# Reading a Nanobody Interface, Step by Step

The target is the fibronectin type-III domain of human von Willebrand factor A domain-containing protein 1: RPQQLHATEITSSGFRLAWPPLLTADSGYYVLELVPSAQPGAARRQQLPGNATDWIWAGLDPDTDYDVALVPESNVRLLRPQILRVRTRPG

The starting binder is a nanobody: QLQLVESGGGLVQAGGSMRLSCAASRNIGNFIVGWHRQAPGKQRELVAKILFSITTYADSVKGRFTISRDNTKNTVYLQMNSLKVEDTAVYYCAADDLSRDEEYWGQGTQVTVSS

Here is the predicted structure of the unmutated complex.
Amino acid sequence: RPQQLHATEITSSGFRLAWPPLLTADSGYYVLELVPSAQPGAARRQQLPGNATDWIWAGLDPDTDYDVALVPESNVRLLRPQILRVRTRPG
Amino acid sequence: QLQLVESGGGLVQAGGSMRLSCAASRNIGNFIVGWHRQAPGKQRELVAKILFSITTYADSVKGRFTISRDNTKNTVYLQMNSLKVEDTAVYYCAADDLSRDEEYWGQGTQVTVSS
Repeated sequence: RPQQLHATEITSSGFRLAWPPLLTADSGYYVLELVPSAQPGAARRQQLPGNATDWIWAGLDPDTDYDVALVPESNVRLLRPQILRVRTRPG
Repeated sequence: QLQLVESGGGLVQAGGSMRLSCAASRNIGNFIVGWHRQAPGKQRELVAKILFSITTYADSVKGRFTISRDNTKNTVYLQMNSLKVEDTAVYYCAADDLSRDEEYWGQGTQVTVSS
């Protein structure tokens, strides 16, 4: 029941994150961050417009746990960040 | 069971700087960790929060305060620069475990800014 942040299309080098329409382009934006679970200082960051509902992380290491965060930023709605752990497939 | 211990508060002159520390009893790398403050007669307000490296600040402190973390020490910091008398408050550290819907609070540390 994917009403929240979830991962699909998991490969050895990446995955797709998806989430429902929480904002519009005019009501806010998202900050996404991905870190290897064992090396949280090696973060990747992406800002997306509020009407975005997915993002593809690519160029990742195989067989590796990653922690991901979706952080909505809005002046008109109070939305909780969401987090997820995703493991890439073996290479 | 998570314990949070704030330190670093005290008396400082306006225009000065101070760094608060929030030491956690275990790993909080996947928690939202934030600083809140409460001045006498006012409601508690969020000052800053951090999740991974994503930071959010109250408008009243943007450009003056910086939240950061050191995961090897399970510690979150609040660097406060260009302090104003209106920053006087008890500052609380809070950690929110989103995966368990659990929230933990420290006991608070007093910051007093004198003119």

The site spans target strands carrying nonpolar Val31, Val35, Val68, Ala69, Val71 and Ile83 among charged Glu33, Arg45, Asp67 and Arg85. Target loops add Pro40, Ala43, Arg80 and Pro81.

All structures and binding effects here are computed, not measured. Numbering is sequential along each chain, not an antibody scheme. Each step mutates the running best, initially the starting nanobody.

## 1. Asn30Thr

What does Asn30Thr do in CDR1?

Prediction: It strengthens binding and is kept. Asparagine only grazes target Asp67, Ile83 and Arg85, whereas threonine rests against Asp67, perhaps because its branched shape fits more snugly.

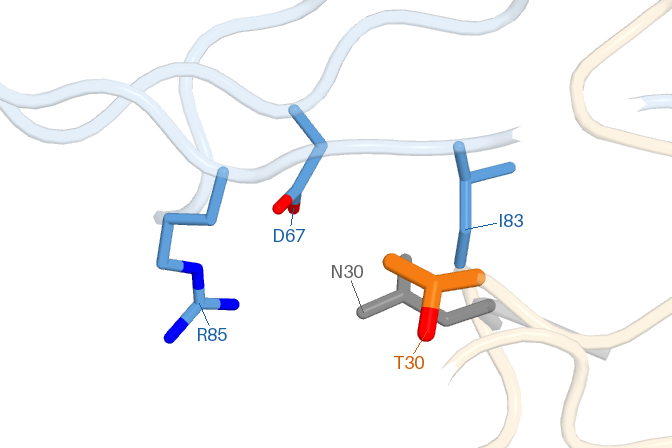
Asn30Thr, old side chain gray and new orange, with target Asp67, Ile83 and Arg85 in blue. In every panel, a dashed line is a polar contact in that particular model; the discussion ignores those that don't recur across predictions.

## 2. Ile54Leu and Leu98Phe

How do Ile54Leu in CDR2 and Leu98Phe in CDR3 fare together?

Prediction: The pair comes out behind and is dropped. Binder Ile54 contacts target Val31, Glu33 and Val71, while binder Leu98 meets target Arg80, Pro81 and Ile83. Both replacements remain nonpolar, suggesting a shape problem, but the variant cannot be placed reliably.

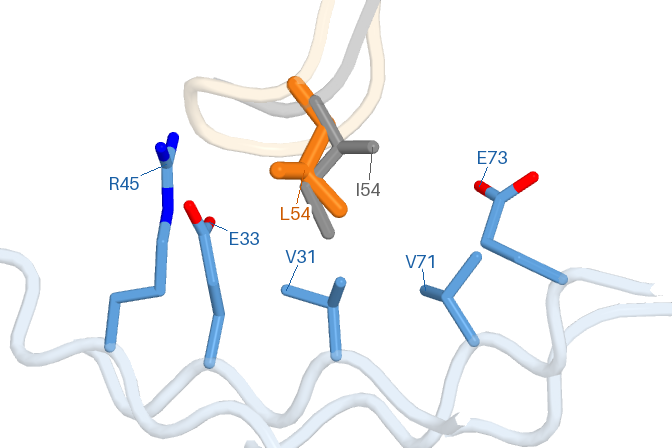
Ile54Leu with target Val31, Glu33 and Val71.

## 3. Ser53Phe

What follows when Ser53Phe trades a CDR2 hydroxyl for a ring?

Prediction: Binding weakens, so serine stays. Phenylalanine keeps the backbone hydrogen bond to target Glu33 and reaches target Pro40 and Gly41. That apparently cannot repay the loss of serine's side-chain hydrogen bonds to target Glu33 and Arg45.

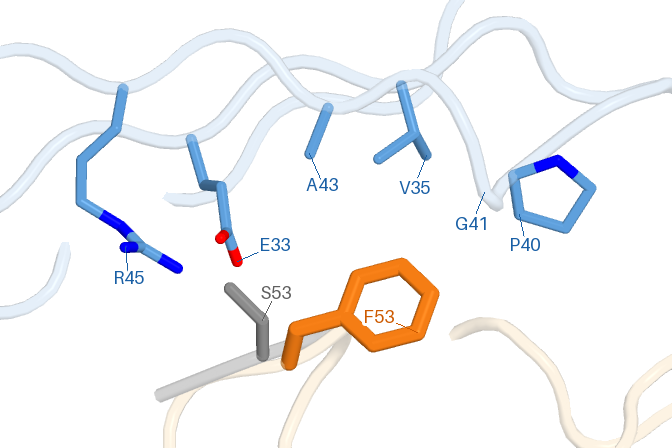
Ser53Phe with target Glu33, Pro40, Gly41 and Arg45.

## 4. Thr30Phe and Leu51Lys

What if Thr30Phe accompanies Leu51Lys in CDR2?

Prediction: The variant falls far behind and is set aside. Its placement is uncertain, but binder Leu51 normally covers target Ala69, Pro81 and Ile83, where burying a charge is probably costly. Replacing threonine beside target Asp67 may also contribute.

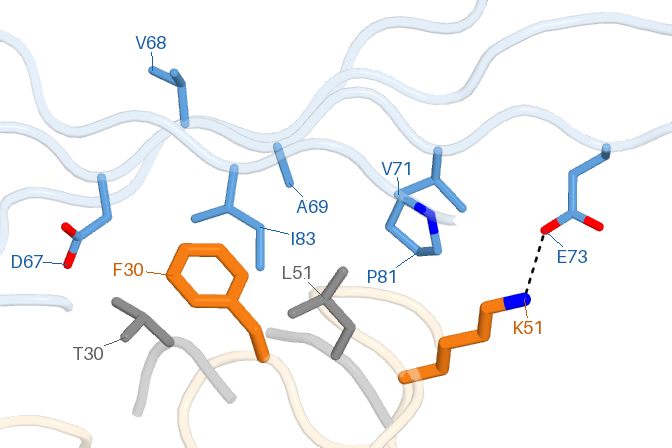
Thr30Phe and Leu51Lys with target Asp67, Ala69, Pro81 and Ile83.

## 5. Thr30Phe, Ile54Val and Ser99Tyr

How does Thr30Phe behave with Ile54Val and, in CDR3, Ser99Tyr?

Prediction: The nanobody binds far more weakly, and none is kept. Rings might crowd target Asp67 and Ile83, the latter only brushed by serine, while valine offers less surface to target Val31 and Val71. Without a dependable structure, the cause stays open.

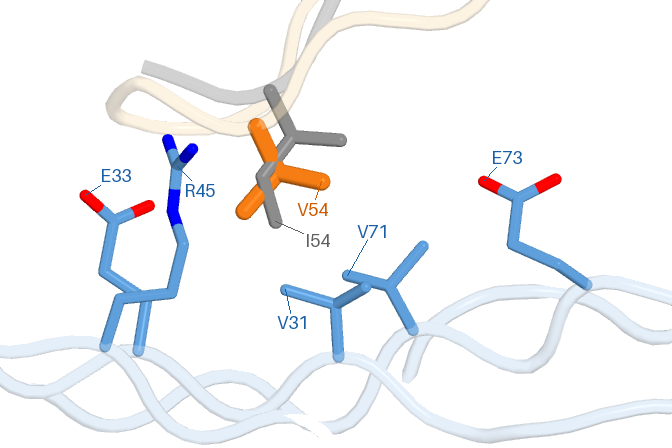
Ile54Val with target Val31, Glu33 and Val71.

## 6. Leu98Trp

What does Leu98Trp do alone?

Prediction: It weakens binding, and leucine remains. Leucine lies against target Arg80, Pro81 and Ile83, whereas tryptophan's contacts are unresolved. A large ring may fit poorly there, which would agree with step 2.

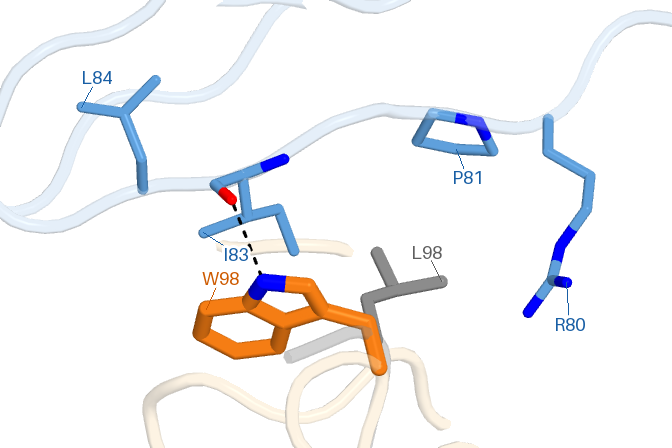
Leu98Trp with target Arg80, Pro81 and Ile83.

## 7. Ser53Thr

How does adding a methyl group through Ser53Thr affect binding?

Prediction: The variant binds more tightly and becomes the running best. Threonine preserves serine's hydrogen bonds to target Glu33 and Arg45, adds a backbone hydrogen bond to Arg45 and nestles against Glu33. The methyl plausibly fills space while steadying the hydroxyl.

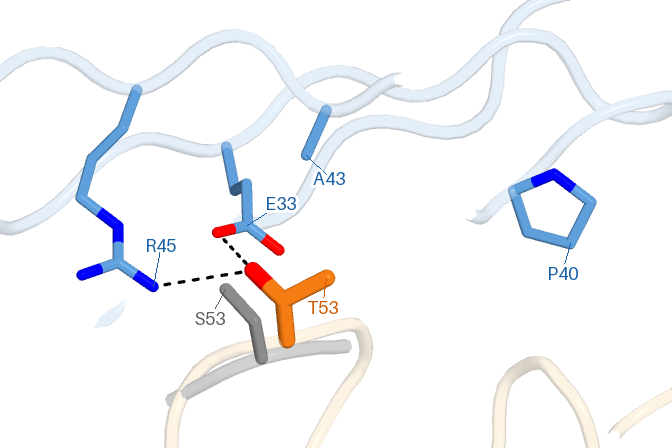
Ser53Thr with target Glu33 and Arg45.

## 8. Ile32Tyr, Phe52Leu and Ile54Val

What comes of Ile32Tyr in CDR1 with Phe52Leu and Ile54Val in CDR2?

Prediction: Binding is about unchanged, and the running best stands. Tyrosine still meets target Pro81. Leucine exchanges target Glu33 and Val68 for Ile83, and valine retains isoleucine's partners, adding a backbone hydrogen bond to Glu33. Binder Thr30 and Leu51 gain target Ile83 and Ala69 respectively, yet these added contacts bring no clear advantage.

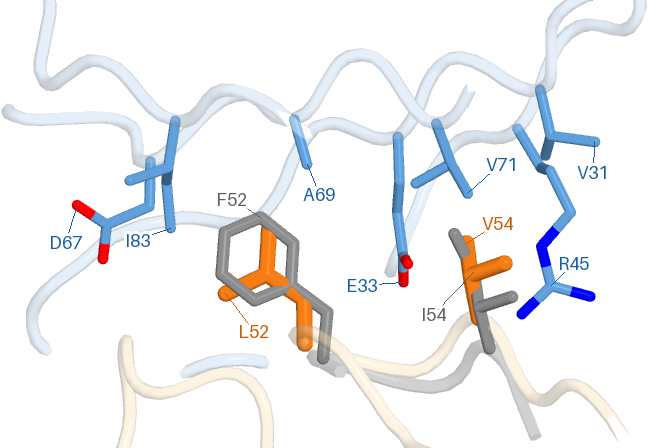
Phe52Leu and Ile54Val with target Val31, Glu33, Ala69 and Ile83.

## 9. Thr53Tyr

What happens when Thr53Tyr puts the hydroxyl on a ring?

Prediction: Binding weakens greatly, so threonine stays. Like phenylalanine, tyrosine reaches target Pro40 and Gly41, and of the old contacts only the backbone hydrogen bond to target Glu33 survives. Its hydroxyl probably sits too far out to substitute for threonine's.

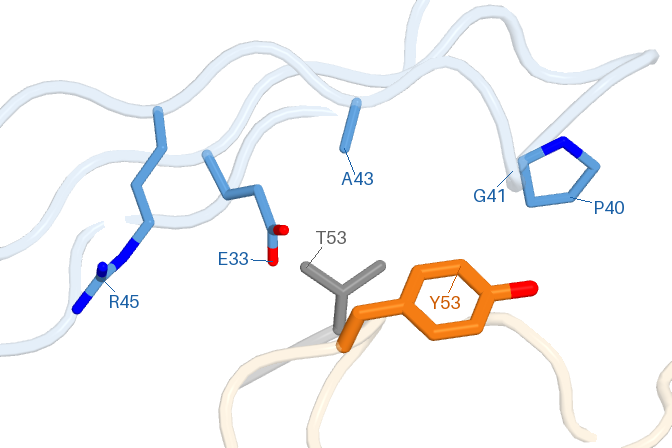
Thr53Tyr with target Glu33, Pro40, Gly41 and Arg45.

## 10. Gly29Ser and Ser99Arg

Do Gly29Ser in CDR1 and Ser99Arg in CDR3 change anything?

Prediction: They come out ahead, and both carry forward. Neither original residue holds a lasting contact, nor does the new Ser29, but arginine leans on target Ile83. Its long hydrocarbon stem may suit that nonpolar surface, though this step cannot separate the mutations.

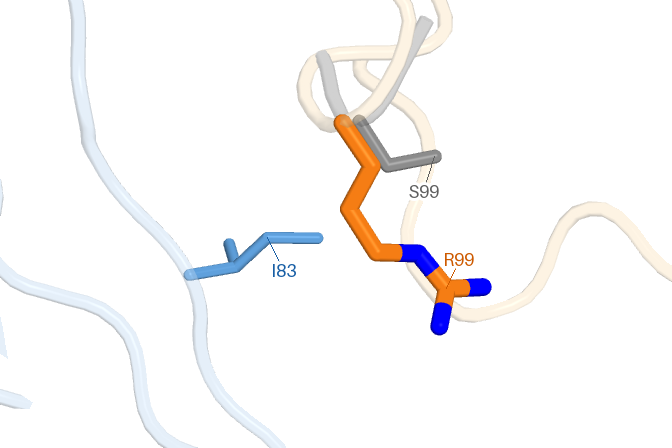
Ser99Arg with target Ile83.

## 11. Phe52Leu

What does Phe52Leu do by itself?

Prediction: Binding barely changes, and the mutation is not adopted. Leucine keeps target Glu33, Val35, Asp67 and Ala69 and swaps Val68 for Ile83, while binder Ile54 loses target Val31. Nonpolar bulk seems sufficient here without a ring.

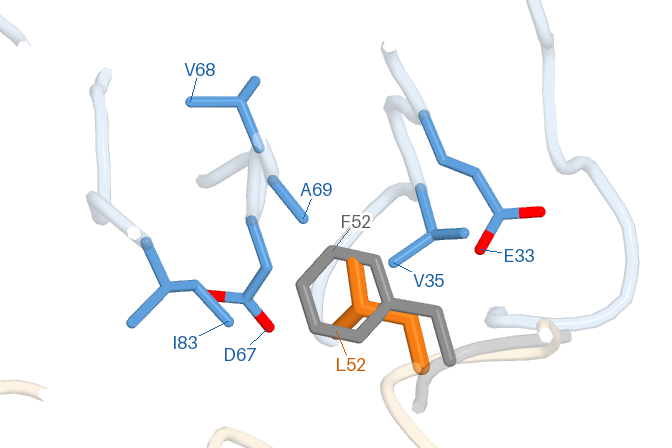
Phe52Leu with target Val35, Val68, Ala69 and Ile83.

## 12. Ile32Leu, Phe52Leu and Glu102Lys

And if Phe52Leu joins Ile32Leu and, in CDR3, Glu102Lys?

Prediction: The trio strengthens binding, giving a new running best. Position 32 stays on target Pro81, position 52 again trades target Val68 for Ile83, and binder Leu51 gains target Ala69. Position 102 makes no persistent contact either way. Since Phe52Leu alone is neutral, the gain presumably involves the others, but the contacts do not settle how.

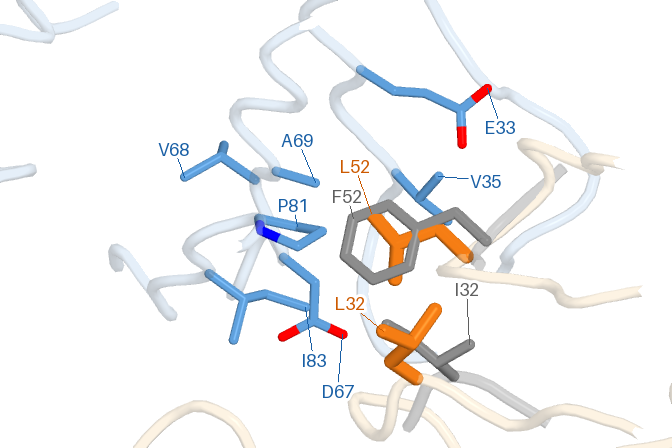
Phe52Leu and Ile32Leu with target Val35, Ala69, Pro81 and Ile83.

## 13. Ile54Lys

How does the site respond to a positive charge from Ile54Lys?

Prediction: The variant comes out roughly level, and isoleucine stays. Lysine still touches target Val31 but gives up packing against Glu33 and Val71, and binder Thr53 also loses its Glu33 packing. A salt bridge to target Glu73 and a backbone hydrogen bond to Glu33 may compensate.

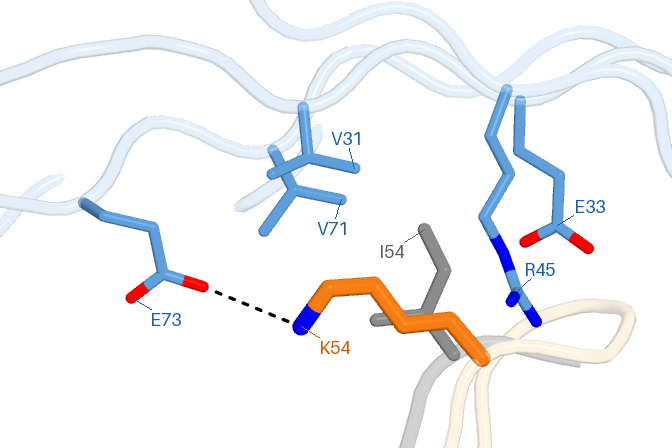
Ile54Lys with target Val31, Glu33, Val71 and Glu73.

## 14. Leu51His

What is the effect of Leu51His?

Prediction: The nanobody binds far more weakly, so leucine is retained. Leucine sits on target Ala69 and Pro81, and the histidine variant has no trustworthy placement. A polar ring probably suits this nonpolar patch badly, consistent with step 4.

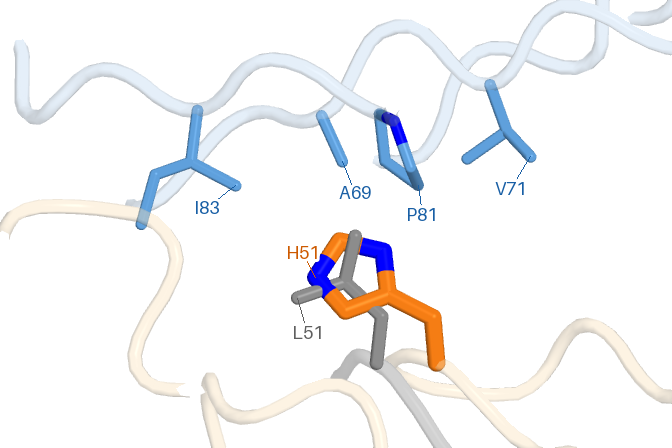
Leu51His with target Ala69, Val71, Pro81 and Ile83.

## 15. Leu51Pro and Leu52Arg

What about the neighboring mutations Leu51Pro and Leu52Arg?

Prediction: They come out far behind and are discarded. The leucines cover a surface including target Val35, Ala69, Pro81 and Ile83. Proline might distort the backbone and arginine bury a charge, though no reliable structure shows either.

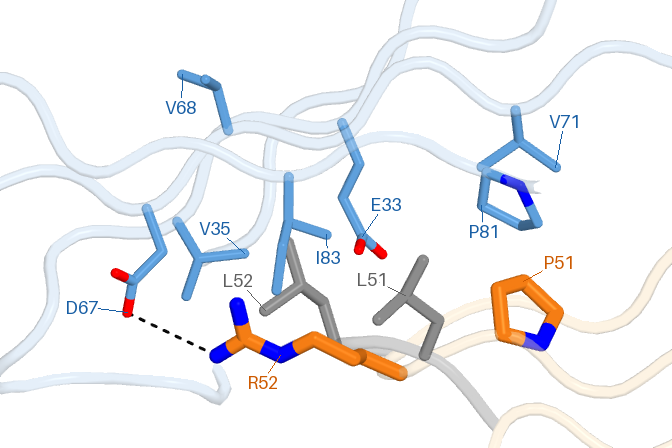
Leu51Pro and Leu52Arg with target Val35, Asp67, Pro81 and Ile83.

## 16. Thr30Tyr, Ile54Glu and Leu98Gln

Where do Thr30Tyr, Ile54Glu and Leu98Gln leave the design?

Prediction: Binding weakens sharply, and the running best holds. The new contacts are uncertain. Tyrosine could crowd threonine's place by target Asp67 and Ile83, glutamate could repel target Glu33, and glutamine could lose leucine's nonpolar fit to target Pro81 and Ile83.

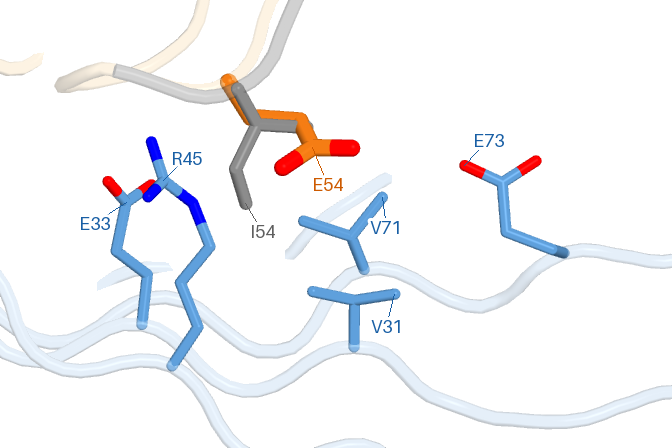
Ile54Glu with target Val31, Glu33, Val71 and Glu73.

## 17. Arg99Asn

What does shortening a CDR3 side chain through Arg99Asn do?

Prediction: Binding stays about the same, and arginine is kept. Asparagine only skims target Ile83, where arginine packs. That contact therefore seems to matter little, leaving the gain in step 10 unexplained.

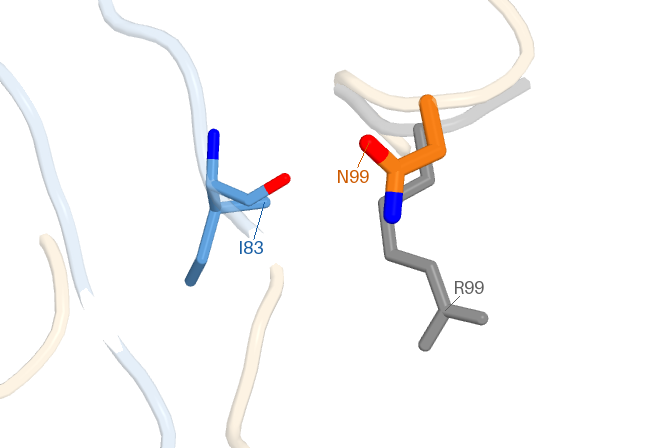
Arg99Asn with target Ile83.

## What the predictions favor

The overall best design comes from step 12: QLQLVESGGGLVQAGGSMRLSCAASRNISTFLVGWHRQAPGKQRELVAKILLTITTYADSVKGRFTISRDNTKNTVYLQMNSLKVEDTAVYYCAADDLRRDKEYWGQGTQVTVSS

It carries Gly29Ser, Asn30Thr, Ile32Leu, Phe52Leu, Ser53Thr, Ser99Arg and Glu102Lys. It is predicted to bind far more tightly than the start, with a confidently modelled interface.

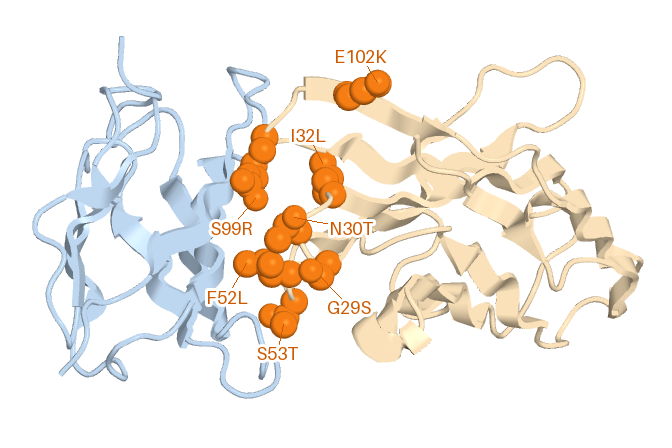
The final complex, target pale blue and binder pale orange, with side chains that differ from the start as orange spheres.

The predictions favor a nonpolar core, with binder leucines 32, 51, 52 and 98 covering target Val35, Ala69, Pro81 and Ile83. Beside it, binder position 53 does best with threonine, whose short reach places a hydroxyl by target Glu33 and Arg45. Compact threonine also suits binder position 30, and binder Asp96 and Asp101 form salt bridges with target Arg80.

Other binder positions allow more choice: phenylalanine or leucine at 52, isoleucine or lysine at 54, and arginine or asparagine at 99. The predictions argue against polar replacements for Leu51 and large rings at 53 or 98. Rings at 30, proline at 51, arginine at 52 and glutamate at 54 also warrant caution, although each appears only alongside other mutations.